# Fitting a minibinder to the cysteine loop of SufU

A cysteine flanked by arginine and glycine is the landmark of this site on SufU, a sulfur transfer protein of Fe-S cluster assembly, here from Gammaproteobacteria. Nearby lies a helix bearing both hydrophobic side chains and lysines. The starting design was a helical minibinder of 75 residues.

Target sequence: MLNENKNLYKDKLLQHFKQPKNKHSAPFDAHMLTARGSNPRCGDDIELGVSLAHINGIKHIEHVGFRGRACSICIASASMMTEVVSNLTCQEALKLANTMQAWIKDTSIDERHIPELLQPLLAVRGHPARHKCVLLAWNALASALSIDAPKLTTAE

Starting binder sequence: WTRERRIFLRFVKKLEAADNEEEQERILEEFKIEFEGIEKDSSIAYRLYHLLQDFVELGLTEEEIMELFEIFEED

The predicted pose of the binder on its target:
């Protein structure tokens, strides 16, 4: 069987929609970086909150949470994102966000470079109309991390 | 949400009976048109539309999609 994981991918997506990780009901602390992901045509409207830690002069993501209302795929993607980017450097998280944009749209990306936790999102690759939903949280993350980057000269 | 639920379930049934992707797309478009006339908040209409897309694209059962509807209804 080429892909016995179709039902597993569905089950993981549903799990993350029903019980999303790091979803908040209250506003984020004033110290957190925030960014909004919004798609009014699709009713997706989320806000990310990111806290950073500095370790040996390098910015690391300490925590990412999200809040708001969105379609099931957007919520599942945001939930998965918050788990995989915890404790990454900001540079690593931005690289992953860029890889996700390519990976969802272009099947030439080696899937072994994509964390296993994100692989259920493969279920939407065949559905271009859902790509914005999948990527909304990732785009918001990139925005949040870029705002705190007066030193970013090459990643822009 | 009673009217919204009844309409949503009707379209779930229509999608279950559809024979191909072209028919499914037509049914989804029909939902958008019908629901725009009922729901003041267009974001709710689009989120329910995406729920029907999930039903088709992810191969959900009727029980699974109605469970997601109920989560949405509580929100």
């Amino acid at each position: 069987m080429l892909n016995e994981n179709k039902n597993l991918y569905k089950d993981k997506l549903l799990q993350h929609f029903k019980q999303p990780k790091n979803k908040h009901s209250a506003p984020f602390d004033a110290h957190m970086l925030t960014a909004r992901g919004s798609n009014p045509r699709c009713g997706d409207d989320i806000e990310l909150g990111v806290s950073l830690a500095h370790i040996n002069g390098i910015k690391h993501i300490e925590h990412v949470g999200f809040r708001g209302r969105a379609c099931s795929i957007c919520i599942a993607s945001a939930s998965m994102m918050t788990e995989v980017v915890s404790n990454l450097t900001c540079q690593e998280a931005l690289k992953l966000a860029n890889t996700m944009q390519a990976w969802i749209k272009d099947t030439s990306i080696d899937e072994r470079h994509i964390p296993e936790l994100l692989q259920p999102l493969l279920a939407v690759r065949g559905h271009p109309a859902r790509h914005k939903c999948v990527l909304l949280a990732w785009n918001a993350l990139a925005s949040a991390l870029s705002i705190d980057a007066p030193k970013l000269t090459t990643a822009e | 949400w009673t009217r919204e639920r009844r309409i949503f379930l009707r379209f779930v049934k229509k999608l279950e009976a559809a024979d191909n992707e072209e028919e499914q797309e037509r049914i989804l478009e029909e939902f958008k048109i019908e629901f725009e006339g009922i729901e003041k908040d267009s974001s709710i209409a689009y989120r329910l539309y995406h729920l029907l897309q999930d039903f088709v694209e992810l191969g959900l059962t009727e029980e699974e999609i109605m469970e997601l509807f109920e989560i949405f209804e509580e929100d």

All structures and effects on binding described here were computed, and none was measured.

The binder's helix 3 faced target Cys42, Ser72 and Arg130, while its helix 4 lay along target Lys10, Leu14, Phe17 and Lys18. Each candidate was made from the best design so far and compared with it. Mutations always refer to the binder.

## The acidic residues of helices 3 and 4

The first candidate was Asp54Ser + Glu64Phe. Binder Asp54 had hydrogen-bonded to target Ser72 and formed a salt bridge with Arg130, while binder Glu64 had paired with target Lys10 and rested against Leu14, close to the like-charged Asp11. The calculation strongly disfavored the pair and found no reliable placement for the binder. Losing a charge partner on each helix may have left it poorly anchored.

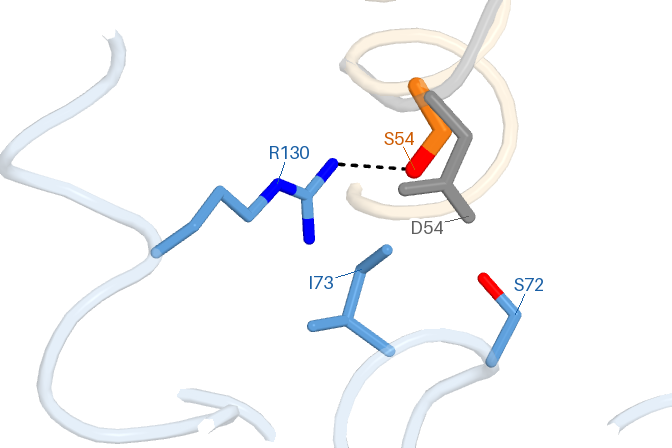
Asp54Ser near target Ser72, Ile73 and Arg130, with the old side chain in gray, the new one in orange and target residues in blue. Each close-up shows one of several predicted models, with close polar atoms joined by dashes; the text counts only contacts that most of the models share.

Asp54Ile + Glu64Pro replaced the same partners of target Ser72, Arg130 and Lys10. This candidate was expected to be a weaker binder. Ile54 leaned on target Ile73, Pro64 only grazed Leu14, and backbone hydrogen bonds appeared from binder Glu57 to target His127 and from binder Leu58 to target Lys10. These apparently did not repay the lost polar contacts, and proline may also have strained helix 4.

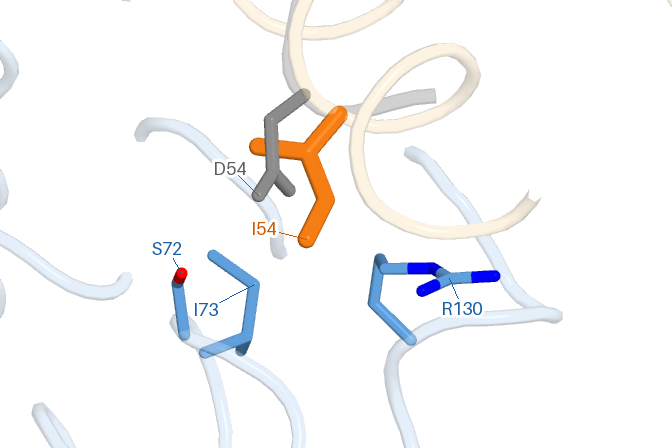
Asp54Ile beside target Ser72, Ile73 and Arg130.

## The patch around target Leu14

In Leu68Ile + Asp75Asn, the old leucine had nestled against target Leu14, Phe17 and Lys18, and the terminal aspartate had only brushed target Arg69. The calculation showed no real preference, so the starting design stayed. Ile68 retained Leu14 and Phe17, and Asn75 remained at the fringe of Arg69. Binder His50 lost its contact with target Cys71, and binder Glu57 its salt bridge to target Arg130, with little apparent net cost.

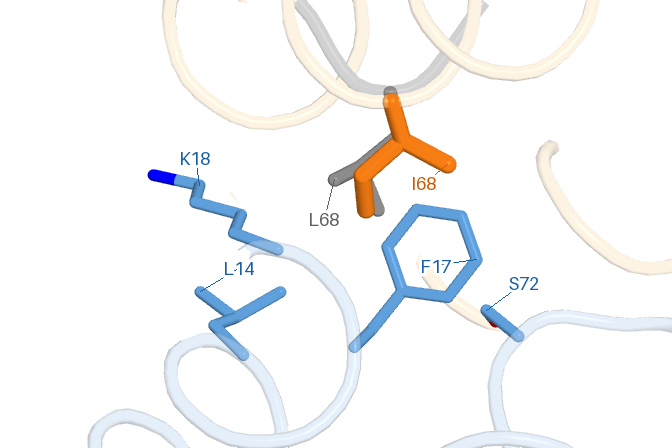
Leu68Ile with target Leu14, Phe17, Lys18 and Ser72.

Next came Leu60Arg + Asp75Arg. Leu60, in the loop between helices 3 and 4, had lain against target Lys10 and Leu14, while Asp75 sat at the edge of target Arg69. A much weaker binder was expected, and no dependable binding arrangement emerged. Both mutations put positive charge near a positive target residue, so repulsion is a plausible cause, though either could have been responsible.

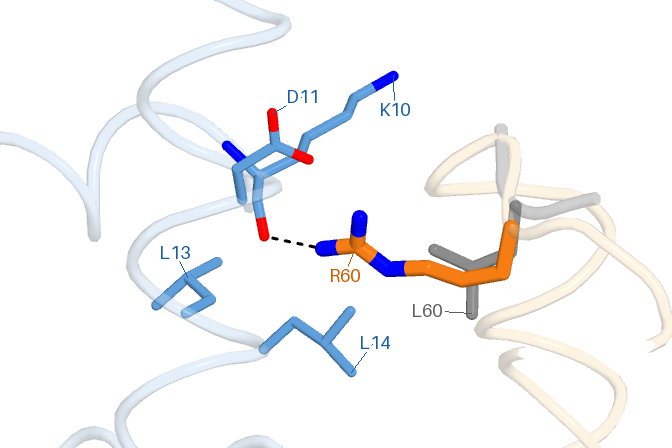
Leu60Arg among target Lys10, Asp11, Leu13 and Leu14.

Arg3Glu + Leu68Met changed a helix 1 residue with no lasting target contact, along with the leucine that touched target Leu14, Phe17 and Lys18. The calculation favored this candidate, which became the best design so far. Glu3 stayed clear of the target, and Met68 contacted Leu14 and Phe17, as isoleucine had. Flexible methionine may have fitted the patch more comfortably, or the charge reversal may have suited this basic site from a distance.

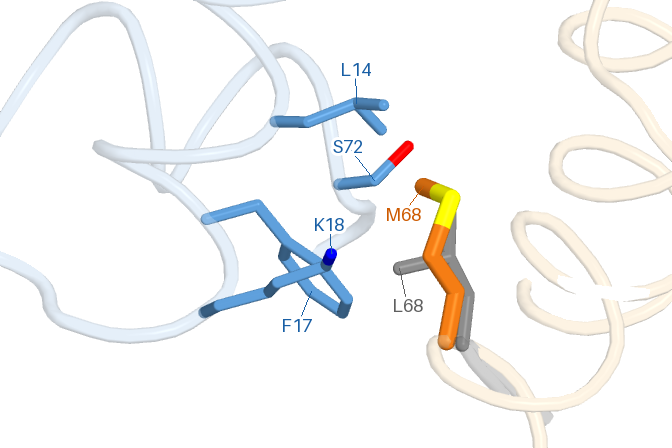
Leu68Met against target Leu14, Phe17, Lys18 and Ser72.

## The surface from target Arg130 to Phe17

Gln53Arg + Glu74Asn altered a glutamine that by now only skimmed target Arg130 and a glutamate with no consistent partner. The result was expected to be a stronger binder, and both mutations were carried forward. Arg53 also just skimmed Arg130, and Asn74 found no partner, so their own contacts do not explain the gain. Elsewhere, binder Tyr46 acquired packing and a hydrogen bond with target Asp44, which may have contributed.

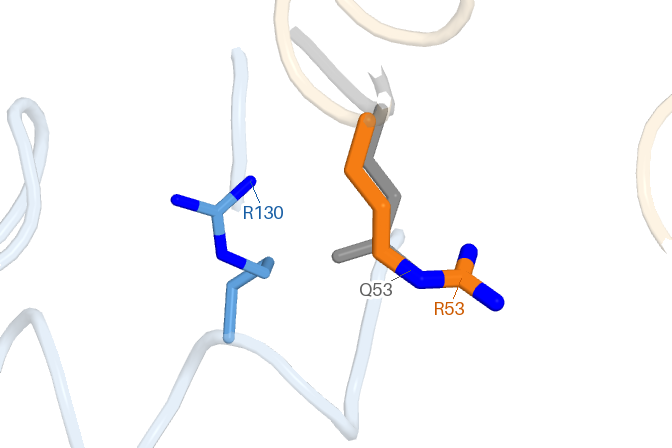
Gln53Arg near target Arg130.

In Ser43Gly + Phe72Trp, the binder's serine had made glancing contact with target Gly43 and Arg69, and its phenylalanine had sat against target Phe17 and Cys71. The calculation disfavored the combination. The new glycine made no steady contact, Trp72 kept Phe17 but traded Cys71 for target Ile75, and binder Asp75 lost a salt bridge it had by then formed with target Arg69. The larger ring may have shifted the end of helix 4, and glycine may have loosened helix 3.

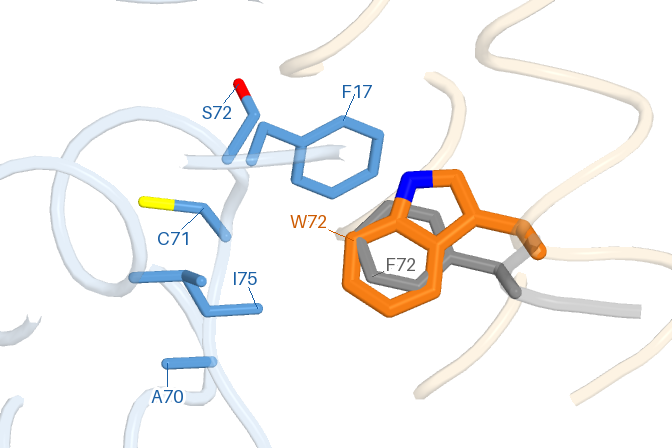
Phe72Trp among target Phe17, Ala70, Cys71, Ser72 and Ile75.

Tyr46Arg + Asp75Gln followed. Tyr46 had covered target Cys42, Gly43, Asp44 and Cys71, with a hydrogen bond to Asp44, and Asp75 had been paired with target Arg69. Binding was expected to be weaker. Arg46 lay against target Arg41 and Cys42, and Gln75 held Arg69 through a backbone hydrogen bond instead. Binder Ser43 and Arg47 gained contacts with target Gly43, and binder His50 moved from target Cys71 to Cys42. Placing one arginine beside another may have outweighed these additions.

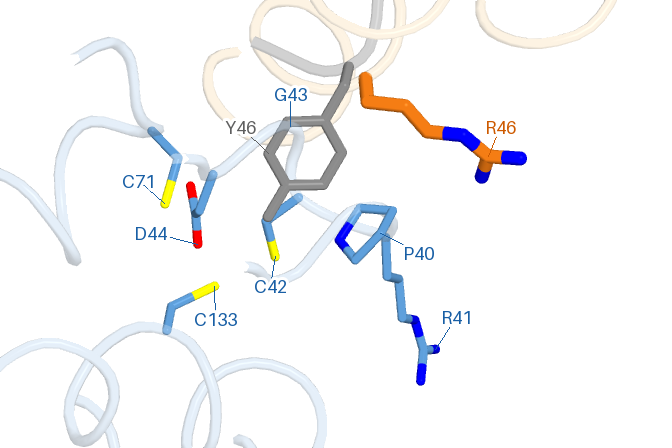
Tyr46Arg near target Arg41, Cys42, Gly43, Asp44 and Cys71.

Glu57Gln + Glu67Leu neutralized two acids. Glu57 had touched target His127 and paired with Arg130, while Glu67 had both rested on and paired with target Lys18. This candidate was heavily disfavored by the calculation. Gln57 still touched His127 and Leu67 still touched Lys18, but the salt bridges were gone. Binder Tyr46 also slid from target Gly43 and Asp44 toward Arg41. Since the Glu57 bridge had vanished earlier without evident harm, suspicion falls more on losing Glu67 or on the overall loss of negative charge.

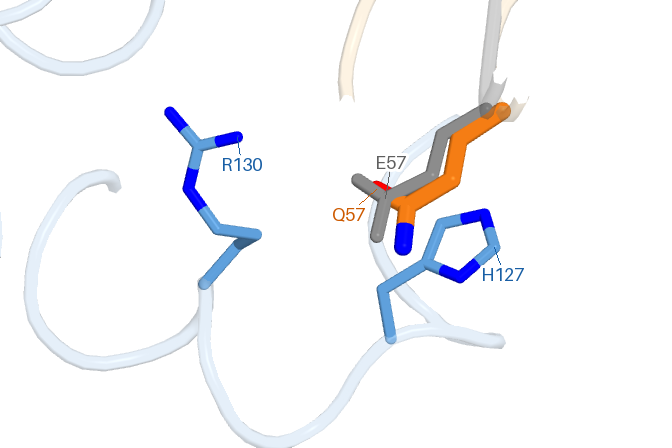
Glu57Gln beside target His127 and Arg130.

## Helix 4 and the target's lysine-bearing helix

Ile71Val + Phe72Tyr changed adjacent residues that both touched target Phe17, with the isoleucine also reaching target Lys18 and the phenylalanine target Cys71. The calculation favored the pair, making it the best design so far. Val71 kept the isoleucine's partners, although binder Glu67 now held Lys18 by its salt bridge alone. Tyr72 stayed on Phe17 and hydrogen-bonded to the backbone of target Ala70 and Ser72. Its hydroxyl is the likeliest source of the gain, adding polar anchoring while the ring preserved the packing.

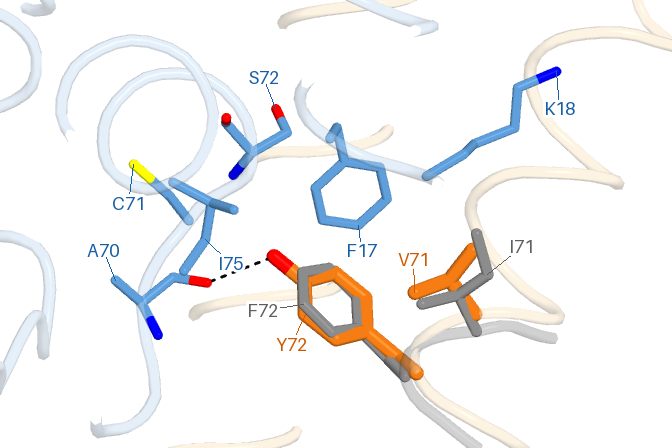
Phe72Tyr + Ile71Val with target Phe17, Lys18, Ala70, Cys71 and Ser72.

Glu67Trp + Tyr72Leu replaced the salt-bridge partner of target Lys18 and the tyrosine linking target Phe17 to the backbone of Ala70 and Ser72. The expectation was a far weaker binder. Trp67 lay against Lys18 and Leu72 against Phe17, but the polar bonds disappeared, and binder Val71 lost Lys18. Hydrophobic contact alone apparently could not replace the charge pairing and hydrogen bonding.

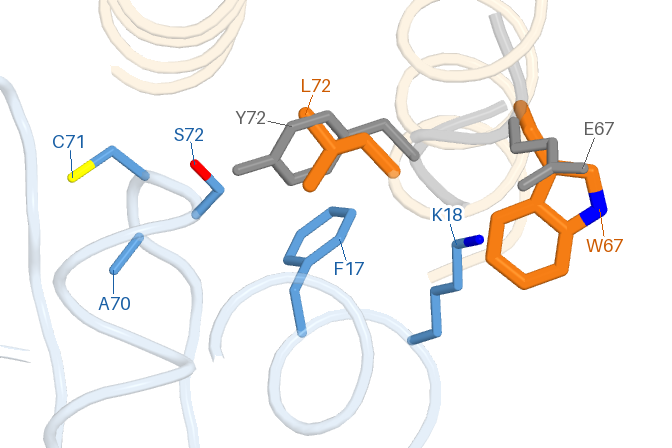
Tyr72Leu + Glu67Trp near target Phe17, Lys18, Ala70 and Ser72.

Glu64Asn + Tyr72Asp exchanged that same tyrosine, together with the glutamate that paired with target Lys10 and touched Leu14. The calculation disfavored it sharply and could not place the binder with confidence. Asparagine cannot form a salt bridge, and aspartate is too short and polar to cover target Phe17, so helix 4 may have lost its hold at both ends.

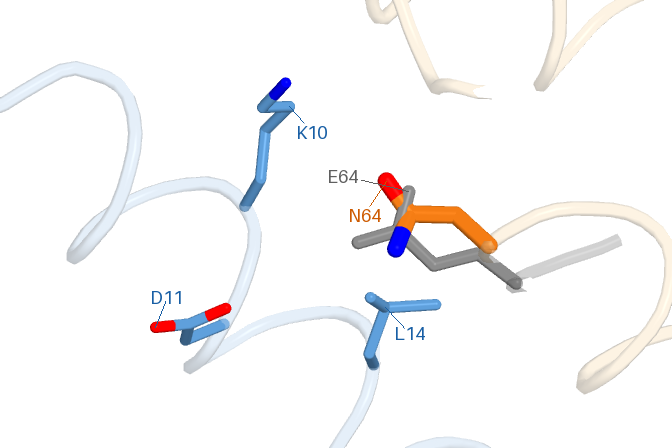
Glu64Asn with target Lys10, Asp11 and Leu14.

## The loop around target Cys42

In Tyr46Met + Leu60Trp, the tyrosine had by now been resting on target Cys42 and Gly43, hydrogen-bonded to the Cys42 backbone, and the leucine on target Lys10 and Leu14. Expected binding was essentially unchanged, and neither mutation was kept. Met46 touched target Arg41 and Cys42, and Trp60 added target Leu13 to the leucine's partners. Binder Arg47 and His50 gained hydrogen bonds to the loop's backbone, but His50 left target Cys71 and binder Glu57 lost its bridge to target Arg130. Gains and losses may have canceled.

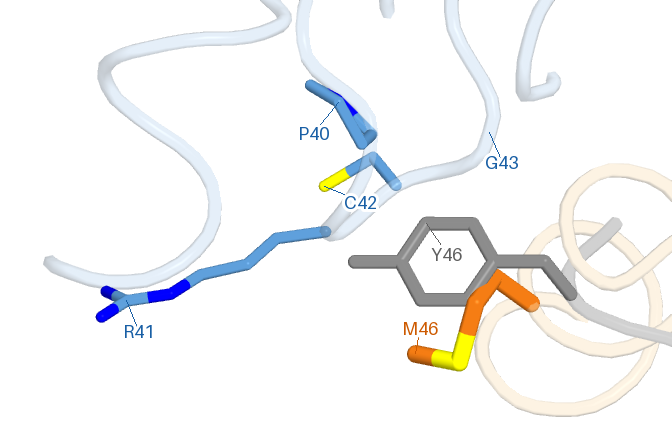
Tyr46Met beside target Pro40, Arg41, Cys42 and Gly43.

Ile44Leu + Tyr46Gln combined a change at a position without steady target contact with another replacement of the tyrosine on target Cys42 and Gly43. This candidate was expected to bind more strongly and became the best design so far. Leu44 remained out of contact, while Gln46 settled against target Arg41 and Cys42. Binder Ser43 and Arg47 both hydrogen-bonded to the backbone of target Gly43, though binder His50 lost target Cys71.

A slimmer side chain may have let helix 3 approach the loop. Arginine and methionine at position 46 had produced similar shifts without a predicted gain, so glutamine's uncharged, polar tip may matter, or Leu44 may have helped from within the binder.

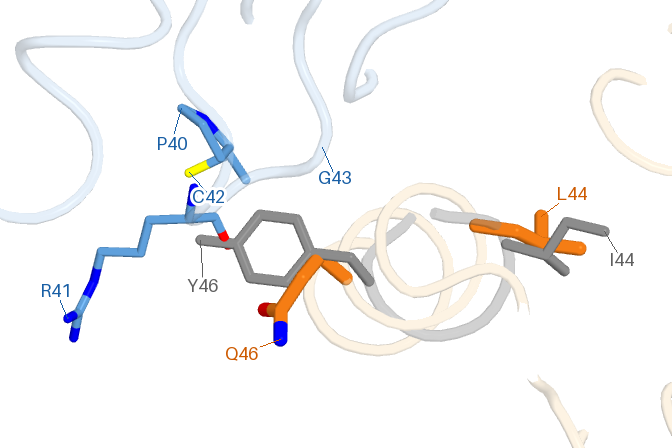
Tyr46Gln + Ile44Leu near target Pro40, Arg41, Cys42 and Gly43.

## The rim and the outer surface

Thr2Asn + Glu62Lys changed residues in helices 1 and 4 that had no regular contact with the target. The calculation neither favored nor disfavored it, and it was set aside. The new residues also stayed out of the interface, which fits the result, although binder Arg47 lost its hydrogen bond to target Gly43.

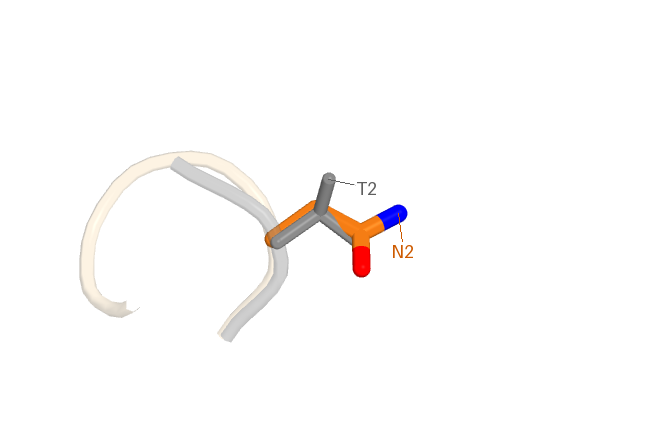
Thr2Asn, with no target residue close enough to be drawn.

Glu62Lys + Asp75Gln coupled the same outlying change with replacement of the aspartate paired with target Arg69. Binding was expected to be about as strong as before, and the best design so far stood. Lys62 found no partner, Gln75 only grazed Arg69, and binder Ser43 lost its hydrogen bond to target Gly43. The terminal salt bridge therefore seemed to contribute little.

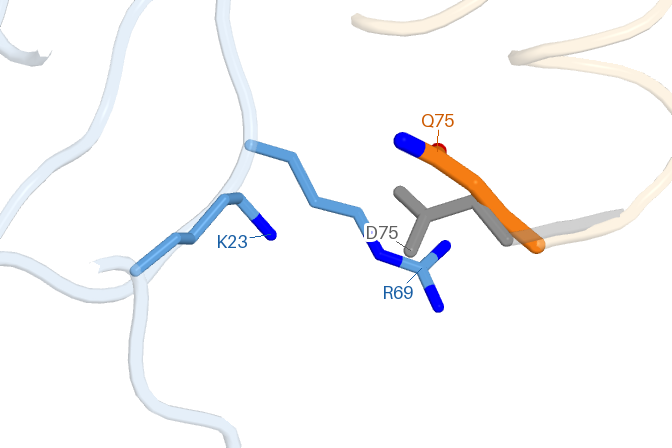
Asp75Gln near target Lys23 and Arg69.

Glu4Ser + Asp75Gln again replaced the partner of target Arg69, this time alongside a helix 1 glutamate that lay away from the target. The calculation saw no meaningful difference, so it was not adopted. Ser4 made no steady contact, Gln75 hardly reached Arg69, and the bond from binder Ser43 to target Gly43 was again absent. This tolerance of Gln75 suggests that Arg46 caused the earlier setback with Tyr46Arg + Asp75Gln, although the background had since changed.

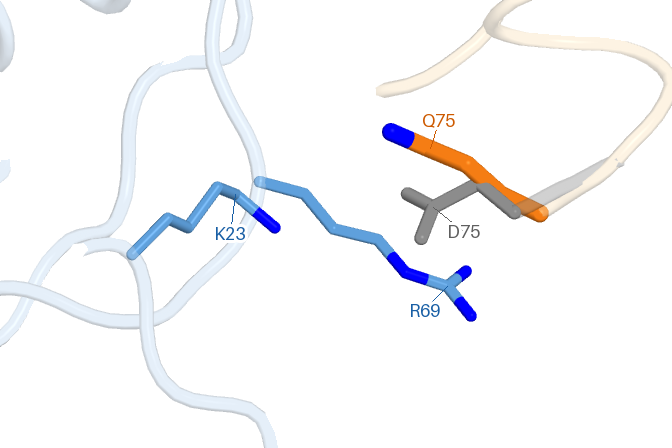
Asp75Gln with target Lys23 and Arg69.

## What this surface of SufU wants

The best design overall carried Arg3Glu + Ile44Leu + Tyr46Gln + Gln53Arg + Leu68Met + Ile71Val + Phe72Tyr + Glu74Asn. It was expected to be a much stronger binder than the starting design, and its interface was predicted with confidence.

Final binder sequence: WTEERRIFLRFVKKLEAADNEEEQERILEEFKIEFEGIEKDSSLAQRLYHLLRDFVELGLTEEEIMEMFEVYEND

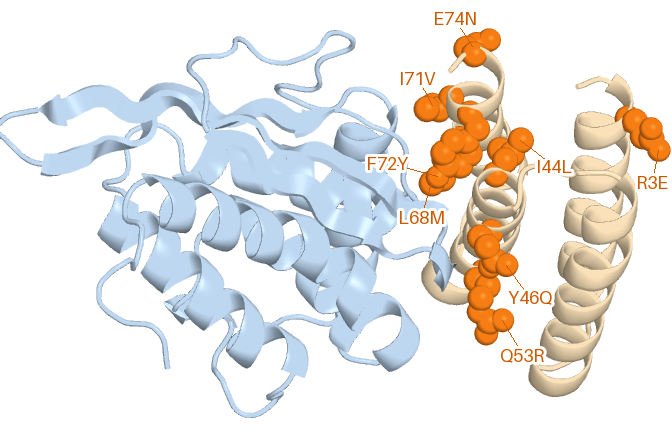
The final complex, with the target in pale blue, the binder in pale orange and side chains that differ from the start as orange spheres.

Because mutations came in pairs, the role of any single residue remains an inference. The predictions favor acids facing the target's basic residues: binder Asp54 at target Arg130 and Ser72, binder Glu64 at target Lys10, and binder Glu67 at target Lys18. Every candidate that replaced one of these was disfavored, whereas the salt bridges of binder Glu57 and Asp75 appeared more dispensable.

They also favor hydrophobic side chains at binder positions 58, 60, 68 and 71, covering target Leu13, Leu14 and Phe17. Position 72 did best with tyrosine, whose ring met target Phe17 while its hydroxyl could reach the backbone of Ala70 and Ser72. At the cysteine loop, the preferred arrangement had a neutral, polar Gln46 and His50 against target Cys42, with binder Ser43 and Arg47 bonded to the backbone of target Gly43.

The predictions argue against arginine at binder position 46, added positive charge facing target Lys10 or Arg69, replacing the tyrosine with a nonaromatic residue, and trading the anchoring salt bridges for hydrophobic bulk.